# Designing a minibinder for V-ATPase subunit E

The target is V-ATPase subunit E from Caloramator.

Target sequence: MVTIEEKIRLFTELVYQKIEKENKEEIERFNERFKNLIEEKKREFEEEFNRVRDERIKKANEEAQRIVSKAKYEEKRILLKKRDEVFNKFFEDLKIKLEEYTKSNQYKDWLLDSLKKALENKNFKLILTNKDFELLKPYLNGFKVEFDDSLIGGFILEDENRIRIDHSLKALMEDKKEKIGQILFSNL

Starting binder sequence: MSKDEEIRLYQNEVMFKIVSEPLPDFIKELKKMLKESGKGNKEAKEKLEKKGKKMFEELKKLFSE

The two are predicted to dock like this:
């Protein structure tokens, strides 16, 4: 037979066991939740760290690429400048040699022969150097004459419609200029 | 043959003769440029000199036809 005092003690033990079980379950839920929160924060930090690191690496690579590109551009600019200097020296020497040649009797004979062939039509204006005009003055009677000392030698014919036939040594140099540049620099 | 073609042929003959002669300032600048690229290597210098001779032959050919 169970006494009232034994019933009270059993009830007290059941209440105590219920409270103890509930406390354990609450602590377990807190620990699980806390663990998950830590894992989430850890992952967020790692993602942010990787993002910052990747951005800094990207910026460093871009700066390195800009430095290399600038150096390559400057090297090419210097090379092209040196090529222009050599090209200009070729034409300076060529011009000097042509100017010396225009003082020869062979040039005078060629100029007279070429003018005779070209001036079958008297409507042309003749453009030549002042020096060549003085050289050929007796043979140029009745022609309109204009001076251009930049021609080096030879002559230009201009008709009444201002259409020109250019037989100057200047034009010959300009006409060959692109091919000469290719020859001088294709193998360098 | 047209008159223009005769004049052009004569001009090419003059240019061929002139290019066949030494061009002193051009040769000086070309040697300077080749020296800077060669770094004093004897084998590289000989290779560049051979290229220089080929270049002059091509210039003569340009004005021969």
């Amino acid at each position: 037979m169970v006494t009232i005092e034994e019933k009270i003690r059993l009830f007290t033990e059941l209440v105590y066991q219920k409270i103890e079980k509930e406390n354990k379950e609450e602590i377990e839920r807190f620990n699980e939740r806390f663990k998950n929160l830590i894992e989430e924060k850890k992952r967020e930090f790692e993602e942010e760290f990787n993002r910052v690191r990747d951005e800094r690496i990207k910026k460093a690579n871009e700066e390195a690429q800009r430095i290399v590109s600038k150096a390559k551009y400057e090297e090419k600019r210097i090379l092209l400048k040196k090529r222009d200097e050599v090209f200009n020296k070729f034409f300076e020497d060529l011009k000097i040699k042509l100017e010396e040649y225009t003082k020869s009797n062979q040039y005078k004979d060629w100029l007279l022969d070429s003018l005779k062939k070209a001036l079958e039509n008297k409507n042309f204006k003749l453009i030549l150097t002042n020096k060549d005009f003085e050289l050929l003055k007796p043979y140029l009677n009745g022609f309109k004459v204009e001076f251009d000392d930049s021609l080096i030698g030879g002559f230009i014919l201009e008709d009444e419609n201002r259409i020109r036939i250019d037989h100057s040594l200047k034009a010959l140099m300009e006409d060959k200029k692109e091919k000469i540049g290719q020859i001088l620099f294709s193998n360098l | 043959m047209s008159k223009d073609e005769e004049i052009r042929l004569y001009q090419n003959e003059v240019m061929f003769k002139i290019v066949s002669e030494p061009l002193p300032d051009f040769i000086k600048e070309l040697k300077k440029m080749l020296k800077e690229s060669g770094k004093g290597n004897k084998e590289a210098k000989e290779k560049l000199e051979k290229k220089g001779k080929k270049m002059f032959e091509e210039l003569k050919k340009l004005f021969s036809e």

All structures and binding outcomes here are computed estimates, and none has been measured.

## The far end of the binder's first helix

Step 1. If the binder carried F26D, would it bind more strongly?

Prediction: No, binding weakens. The binder's Phe26 packs against the target's Val86, Phe90 and Leu184, while the aspartate variant cannot be placed with confidence. A short, charged side chain probably suits this hydrophobic patch poorly.

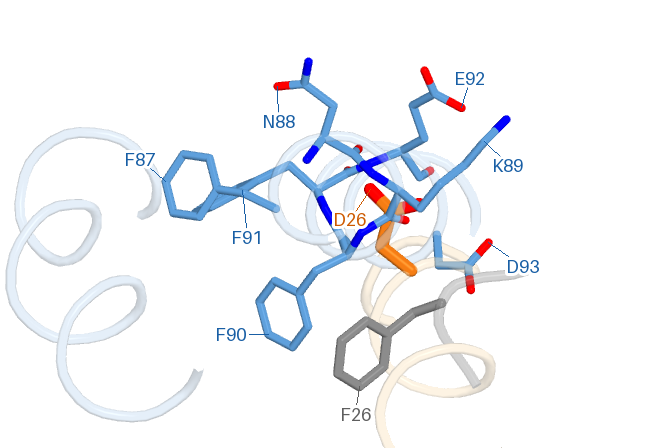
F26D overlaid on the parent's pose near the target's Phe87, Phe90 and Asp93, with the old side chain gray, the new one orange and target residues blue. Here and below, any dashes link polar atoms that lie close in one sampled model; the text follows the consensus of the predictions, so the two can differ.

Step 2. Does F26Q improve recognition of the target?

Prediction: No, recognition worsens. Again no reliable pose emerges. Glutamine is neutral, so losing the ring's nonpolar surface seems to matter even without an added charge.

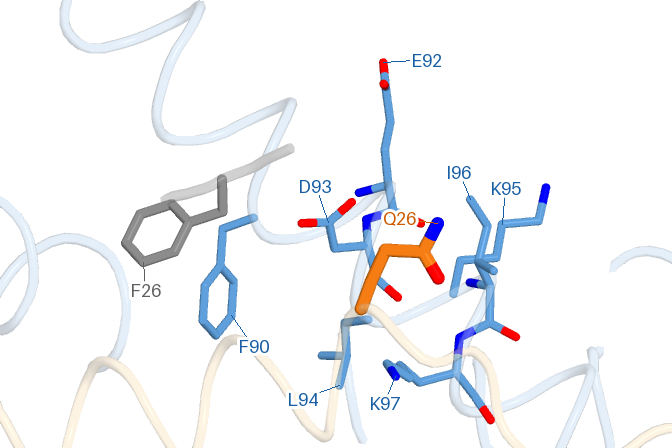
F26Q overlaid on the parent's pose near the target's Phe90, Asp93 and Leu94.

Step 3. Does the M33E variant bind less or more avidly than the parent sequence?

Prediction: More avidly. The binder's Met33 rests on the target's Val86, whereas glutamate forms a salt bridge with the target's Lys82. The binder's Val19 also gains packing against the target's Leu94 and Ile180, though other contacts lapse, so charge pairing may be only part of the benefit. M33E is carried forward.

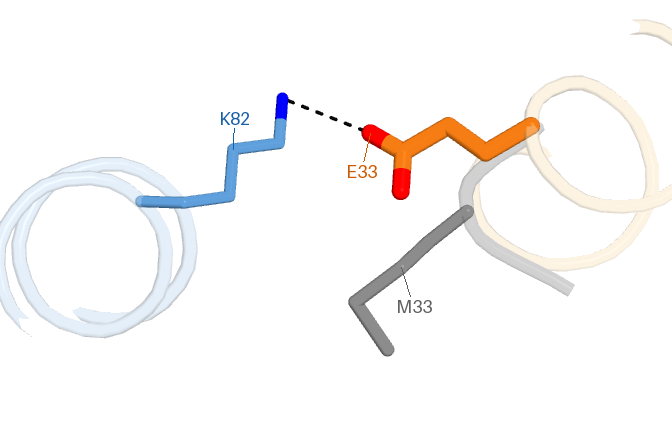
M33E beside the target's Lys82, with the old binder overlaid on the new pose.

## Along the first helix

Step 4. Would Y10E strengthen binding?

Prediction: Yes, by a large margin. The binder's Tyr10 lies against the target's Trp110; glutamate instead pairs with the target's Lys117. The neighbouring binder residue Gln11 gains packing on the target's Leu169 and Leu172, suggesting a closer fit as well as favorable charge. Y10E joins the parent sequence.

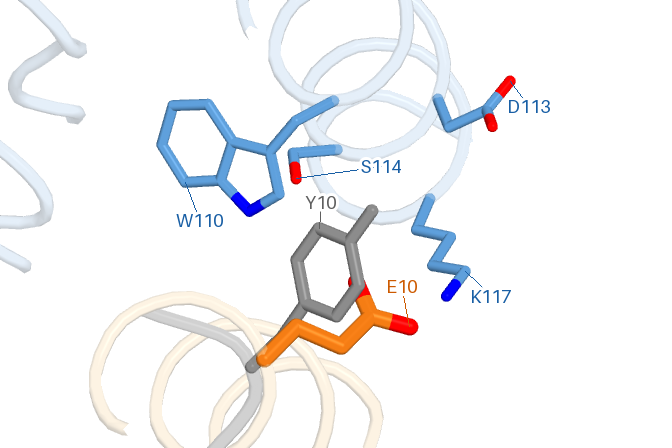
Y10E with the target's Trp110, Asp113, Ser114 and Lys117.

Step 5. Does P22A improve recognition?

Prediction: No, recognition is about the same. The binder's Pro22 touches the target's Phe90 and Asp93, and alanine touches Phe90 and Lys97. Either small side chain appears to fit, and the parent sequence keeps proline.

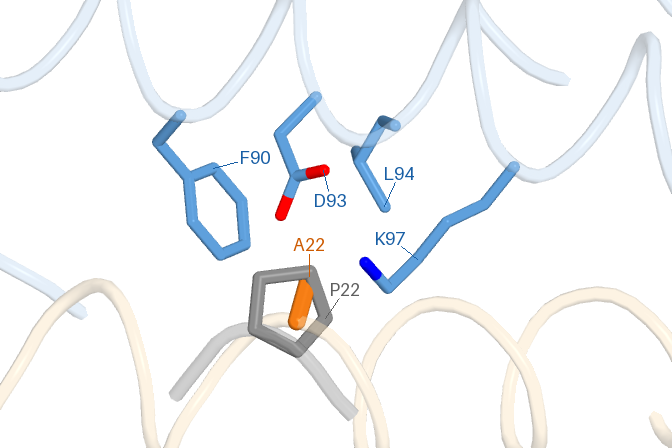
P22A with the target's Phe90, Asp93, Leu94 and Lys97.

Step 6. Is binding less or more avid with F26L?

Prediction: Less avid. Leucine makes no lasting contact where the binder's Phe26 reaches the target's Val86, Phe90 and Leu184. Together with the aspartate and glutamine results, this suggests that the site needs the ring's size and shape as well as its hydrophobicity.

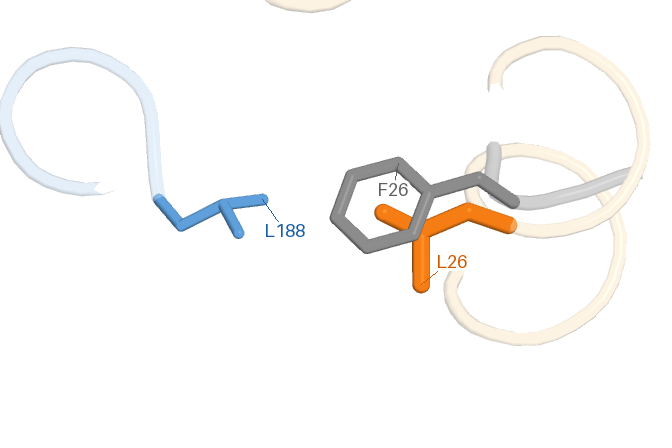
F26L near the target's Leu188, with the old binder overlaid on the new pose.

## The second helix and the target's C-terminal region

Step 7. If the binder carried K54L, would binding get stronger?

Prediction: No, it weakens. The binder's Lys54 lies against the target's Asn187, but leucine has no stable partner. The binder's Met55 and Glu58 also lose hold of Asn187. A long, flexible side chain with a polar tip may suit this edge better.

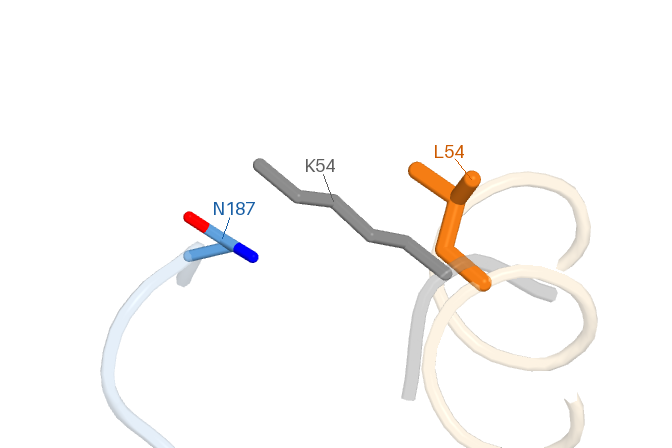
K54L beside the target's Asn187.

Step 8. Does L62Y confer better recognition?

Prediction: No, recognition is essentially unaffected. Leucine and tyrosine both pack against the target's Lys176, Lys179 and Ile183. The lysines' flexible hydrocarbon stems probably accommodate either shape. The parent sequence retains Leu62.

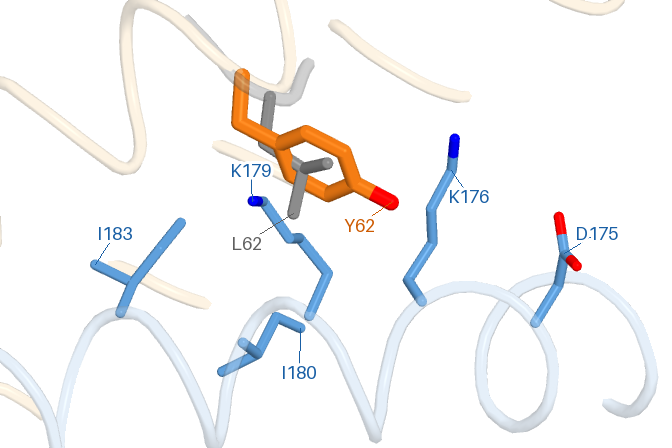
L62Y with the target's Lys176, Lys179, Ile180 and Ile183.

Step 9. Does L30M make the binder less or more avid?

Prediction: Less avid. From the binder's first helix, Leu30 spans the target's Val86 and Leu188, while methionine keeps only Leu188. Leucine's branched shape may fill this space better.

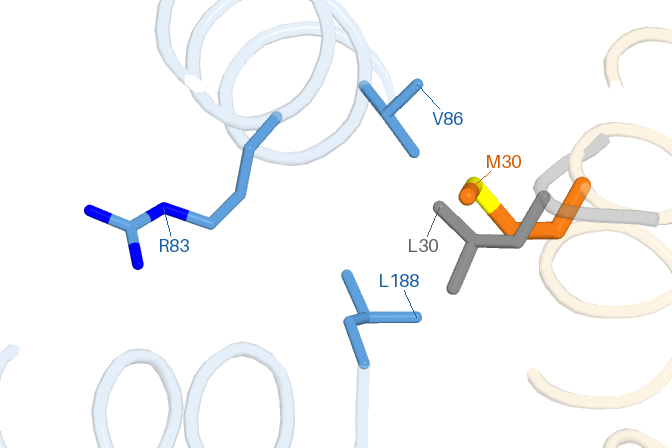
L30M with the target's Arg83, Val86 and Leu188.

Step 10. Would binding get stronger with K51R?

Prediction: No, it weakens sharply. The binder's Lys51 packs on the target's Asn187, and the arginine variant has no dependable pose. Arginine keeps the positive charge, so its bulkier tip could be responsible, but the contacts do not explain so large a drop.

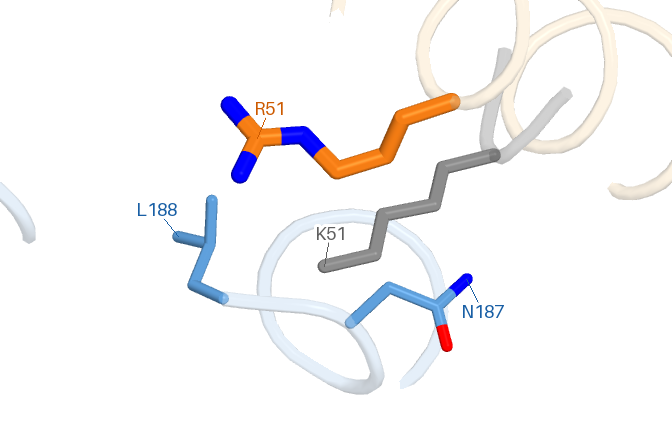
K51R with the target's Asn187 and Leu188.

Step 11. Does L59Q improve recognition?

Prediction: No, recognition is far worse. The binder's Leu59 sits against the target's Ile180 and Ile183; with glutamine, the binding pose becomes uncertain. A polar amide would probably give up water here without finding a hydrogen-bond partner.

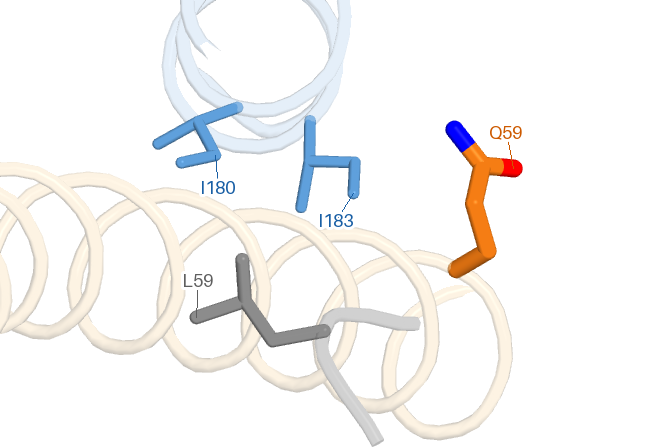
L59Q overlaid on the parent's pose beside the target's Ile180 and Ile183.

## The binder's N-terminal end

Step 12. Does the Q11R variant bind less or more avidly than the parent sequence?

Prediction: About equally avidly. The binder's Gln11 packs on the target's Trp110, Leu169 and Leu172 and hydrogen-bonds to the backbone of His167. Arginine preserves all this, adding packing on His167 and a hydrogen bond to the Ser168 backbone. The additions bring no clear advantage, so Gln11 stays.

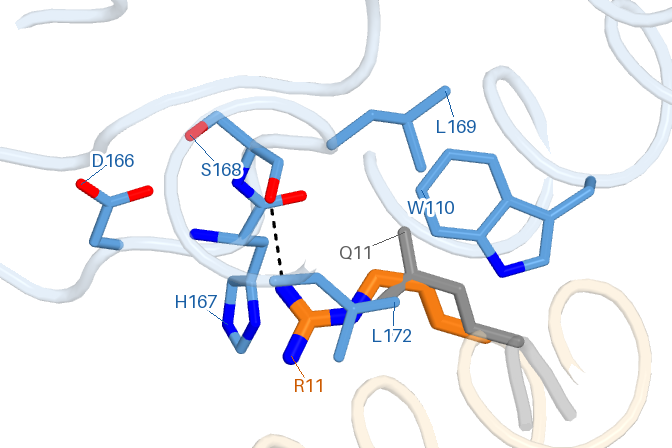
Q11R with the target's Trp110, His167, Ser168, Leu169 and Leu172.

Step 13. If the binder carried K3V, would it hold the target more strongly?

Prediction: No, its hold weakens. Valine still touches the target's Lys117, as the binder's Lys3 does, but cannot form lysine's salt bridge with the target's Glu120. That missing charge pair is the likely cost.

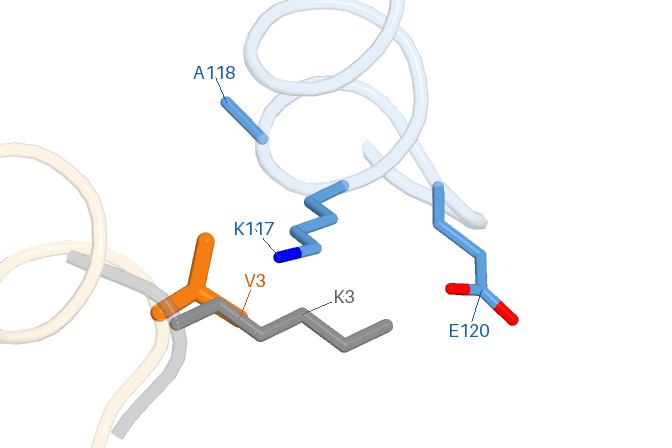
K3V with the target's Lys117, Ala118 and Glu120.

## Across both binder helices

Step 14. Does I18F improve recognition?

Prediction: No, recognition worsens. The binder's Ile18 nestles against the target's Lys97, Leu98 and Tyr101. Phenylalanine misses Leu98, and the binder's Gln11 loses the target's Leu169 and Leu172. The ring may be too bulky to seat as closely.

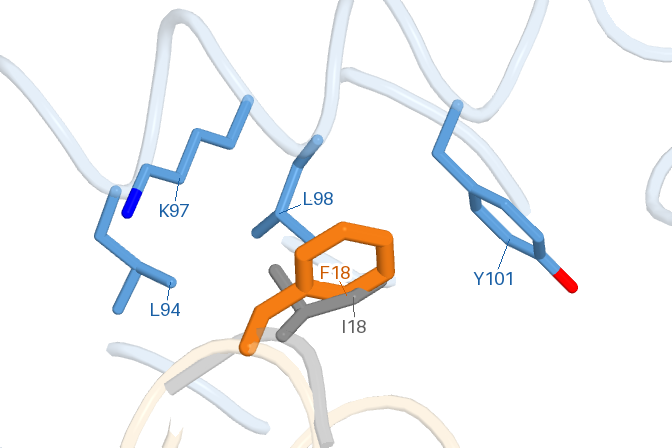
I18F with the target's Leu94, Lys97, Leu98 and Tyr101.

Step 15. Is the L59V variant less or more avid?

Prediction: Far less avidly bound. The binder's Leu59 packs on the target's Ile180 and Ile183, but the valine variant yields no trustworthy pose. Valine is nonpolar, yet shorter and less favorable in a helix. Since glutamine also fares badly, the position seems to need both reach and hydrophobicity.

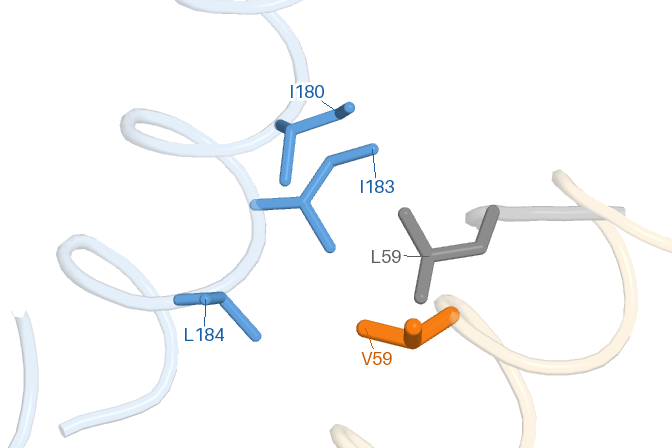
L59V overlaid on the parent's pose near the target's Ile180, Ile183 and Leu184.

Step 16. Would I7E strengthen binding?

Prediction: No, binding weakens greatly. The binder's Ile7 packs against the target's Ser114 and His167, and glutamate trades that for a salt bridge with the target's Lys117. The binder's Lys3 also loses the target's Lys117 and Glu120, and its Asp4 loses the target's Ile165. With the binder's Glu10 already paired to Lys117, another acid probably cannot repay the lost packing.

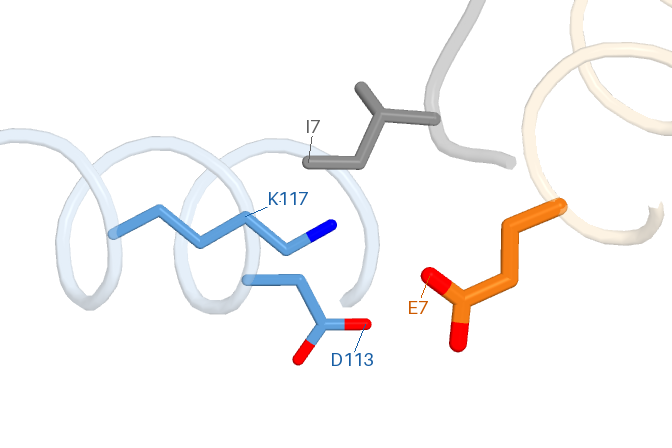
I7E near the target's Asp113 and Lys117, with the old binder overlaid on the new pose.

Step 17. Does E29D confer improved recognition?

Prediction: Yes, recognition improves. Aspartate keeps the contact that the binder's Glu29 makes with the target's Val86 and adds a salt bridge to the target's Lys89. The binder's Phe26 also reaches the target's Phe87. The shorter side chain seems to position its charge better, and E29D is kept.

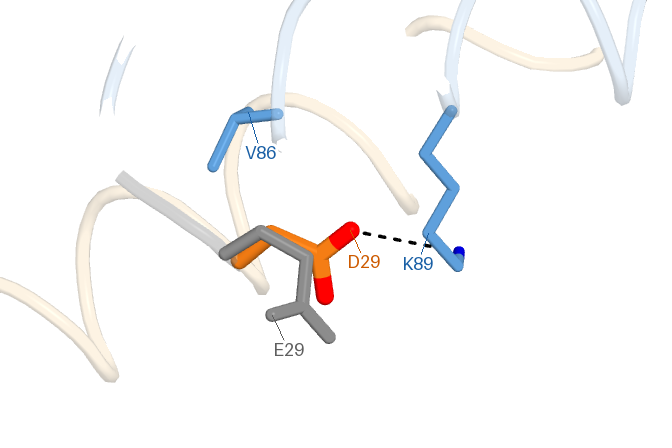
E29D with the target's Val86 and Lys89.

## What the target favors

The best design carries Y10E/E29D/M33E. It is predicted to bind far better than the starting binder, with a confidently modelled interface.

Final binder sequence: MSKDEEIRLEQNEVMFKIVSEPLPDFIKDLKKELKESGKGNKEAKEKLEKKGKKMFEELKKLFSE

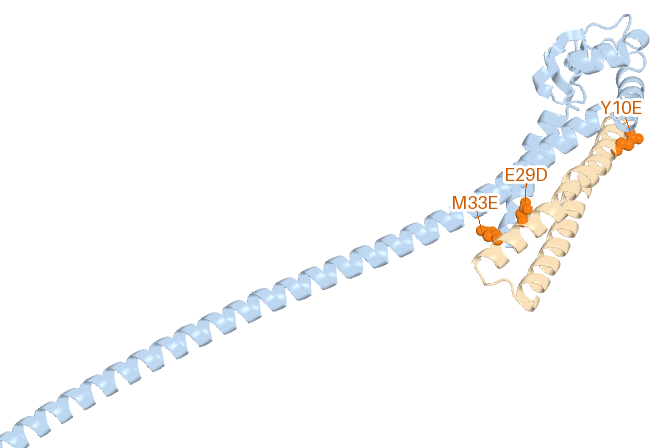
The final complex, with the target pale blue, the binder pale orange and the changed side chains as orange spheres.

The predictions favor closely fitted hydrophobic side chains. The binder's Phe26 covers the target's Val86, Phe87, Phe90 and Leu184, and its Leu59 meets the target's Ile180 and Ile183. Binder residues Ile7, Ile18 and Leu30 supply further branched, nonpolar packing.

Around these, the predictions favor complementary charges: the binder's Glu10, Asp29 and Lys3 pair with the target's Lys117, Lys89 and Glu120, respectively. The binder's Glu33 is also favored beside the target's Lys82, although the final model shows packing there without the earlier salt bridge. Lysine is preferred at binder positions 51 and 54, near the target's C-terminus. Binder positions 11, 22 and 62 tolerate the alternatives tried, without gain.

The models argue against polar or smaller side chains at binder positions 26 and 59, a phenylalanine ring at 18, and giving up packing at 7 for a salt bridge. Even conservative swaps such as L30M and K51R lower predicted binding.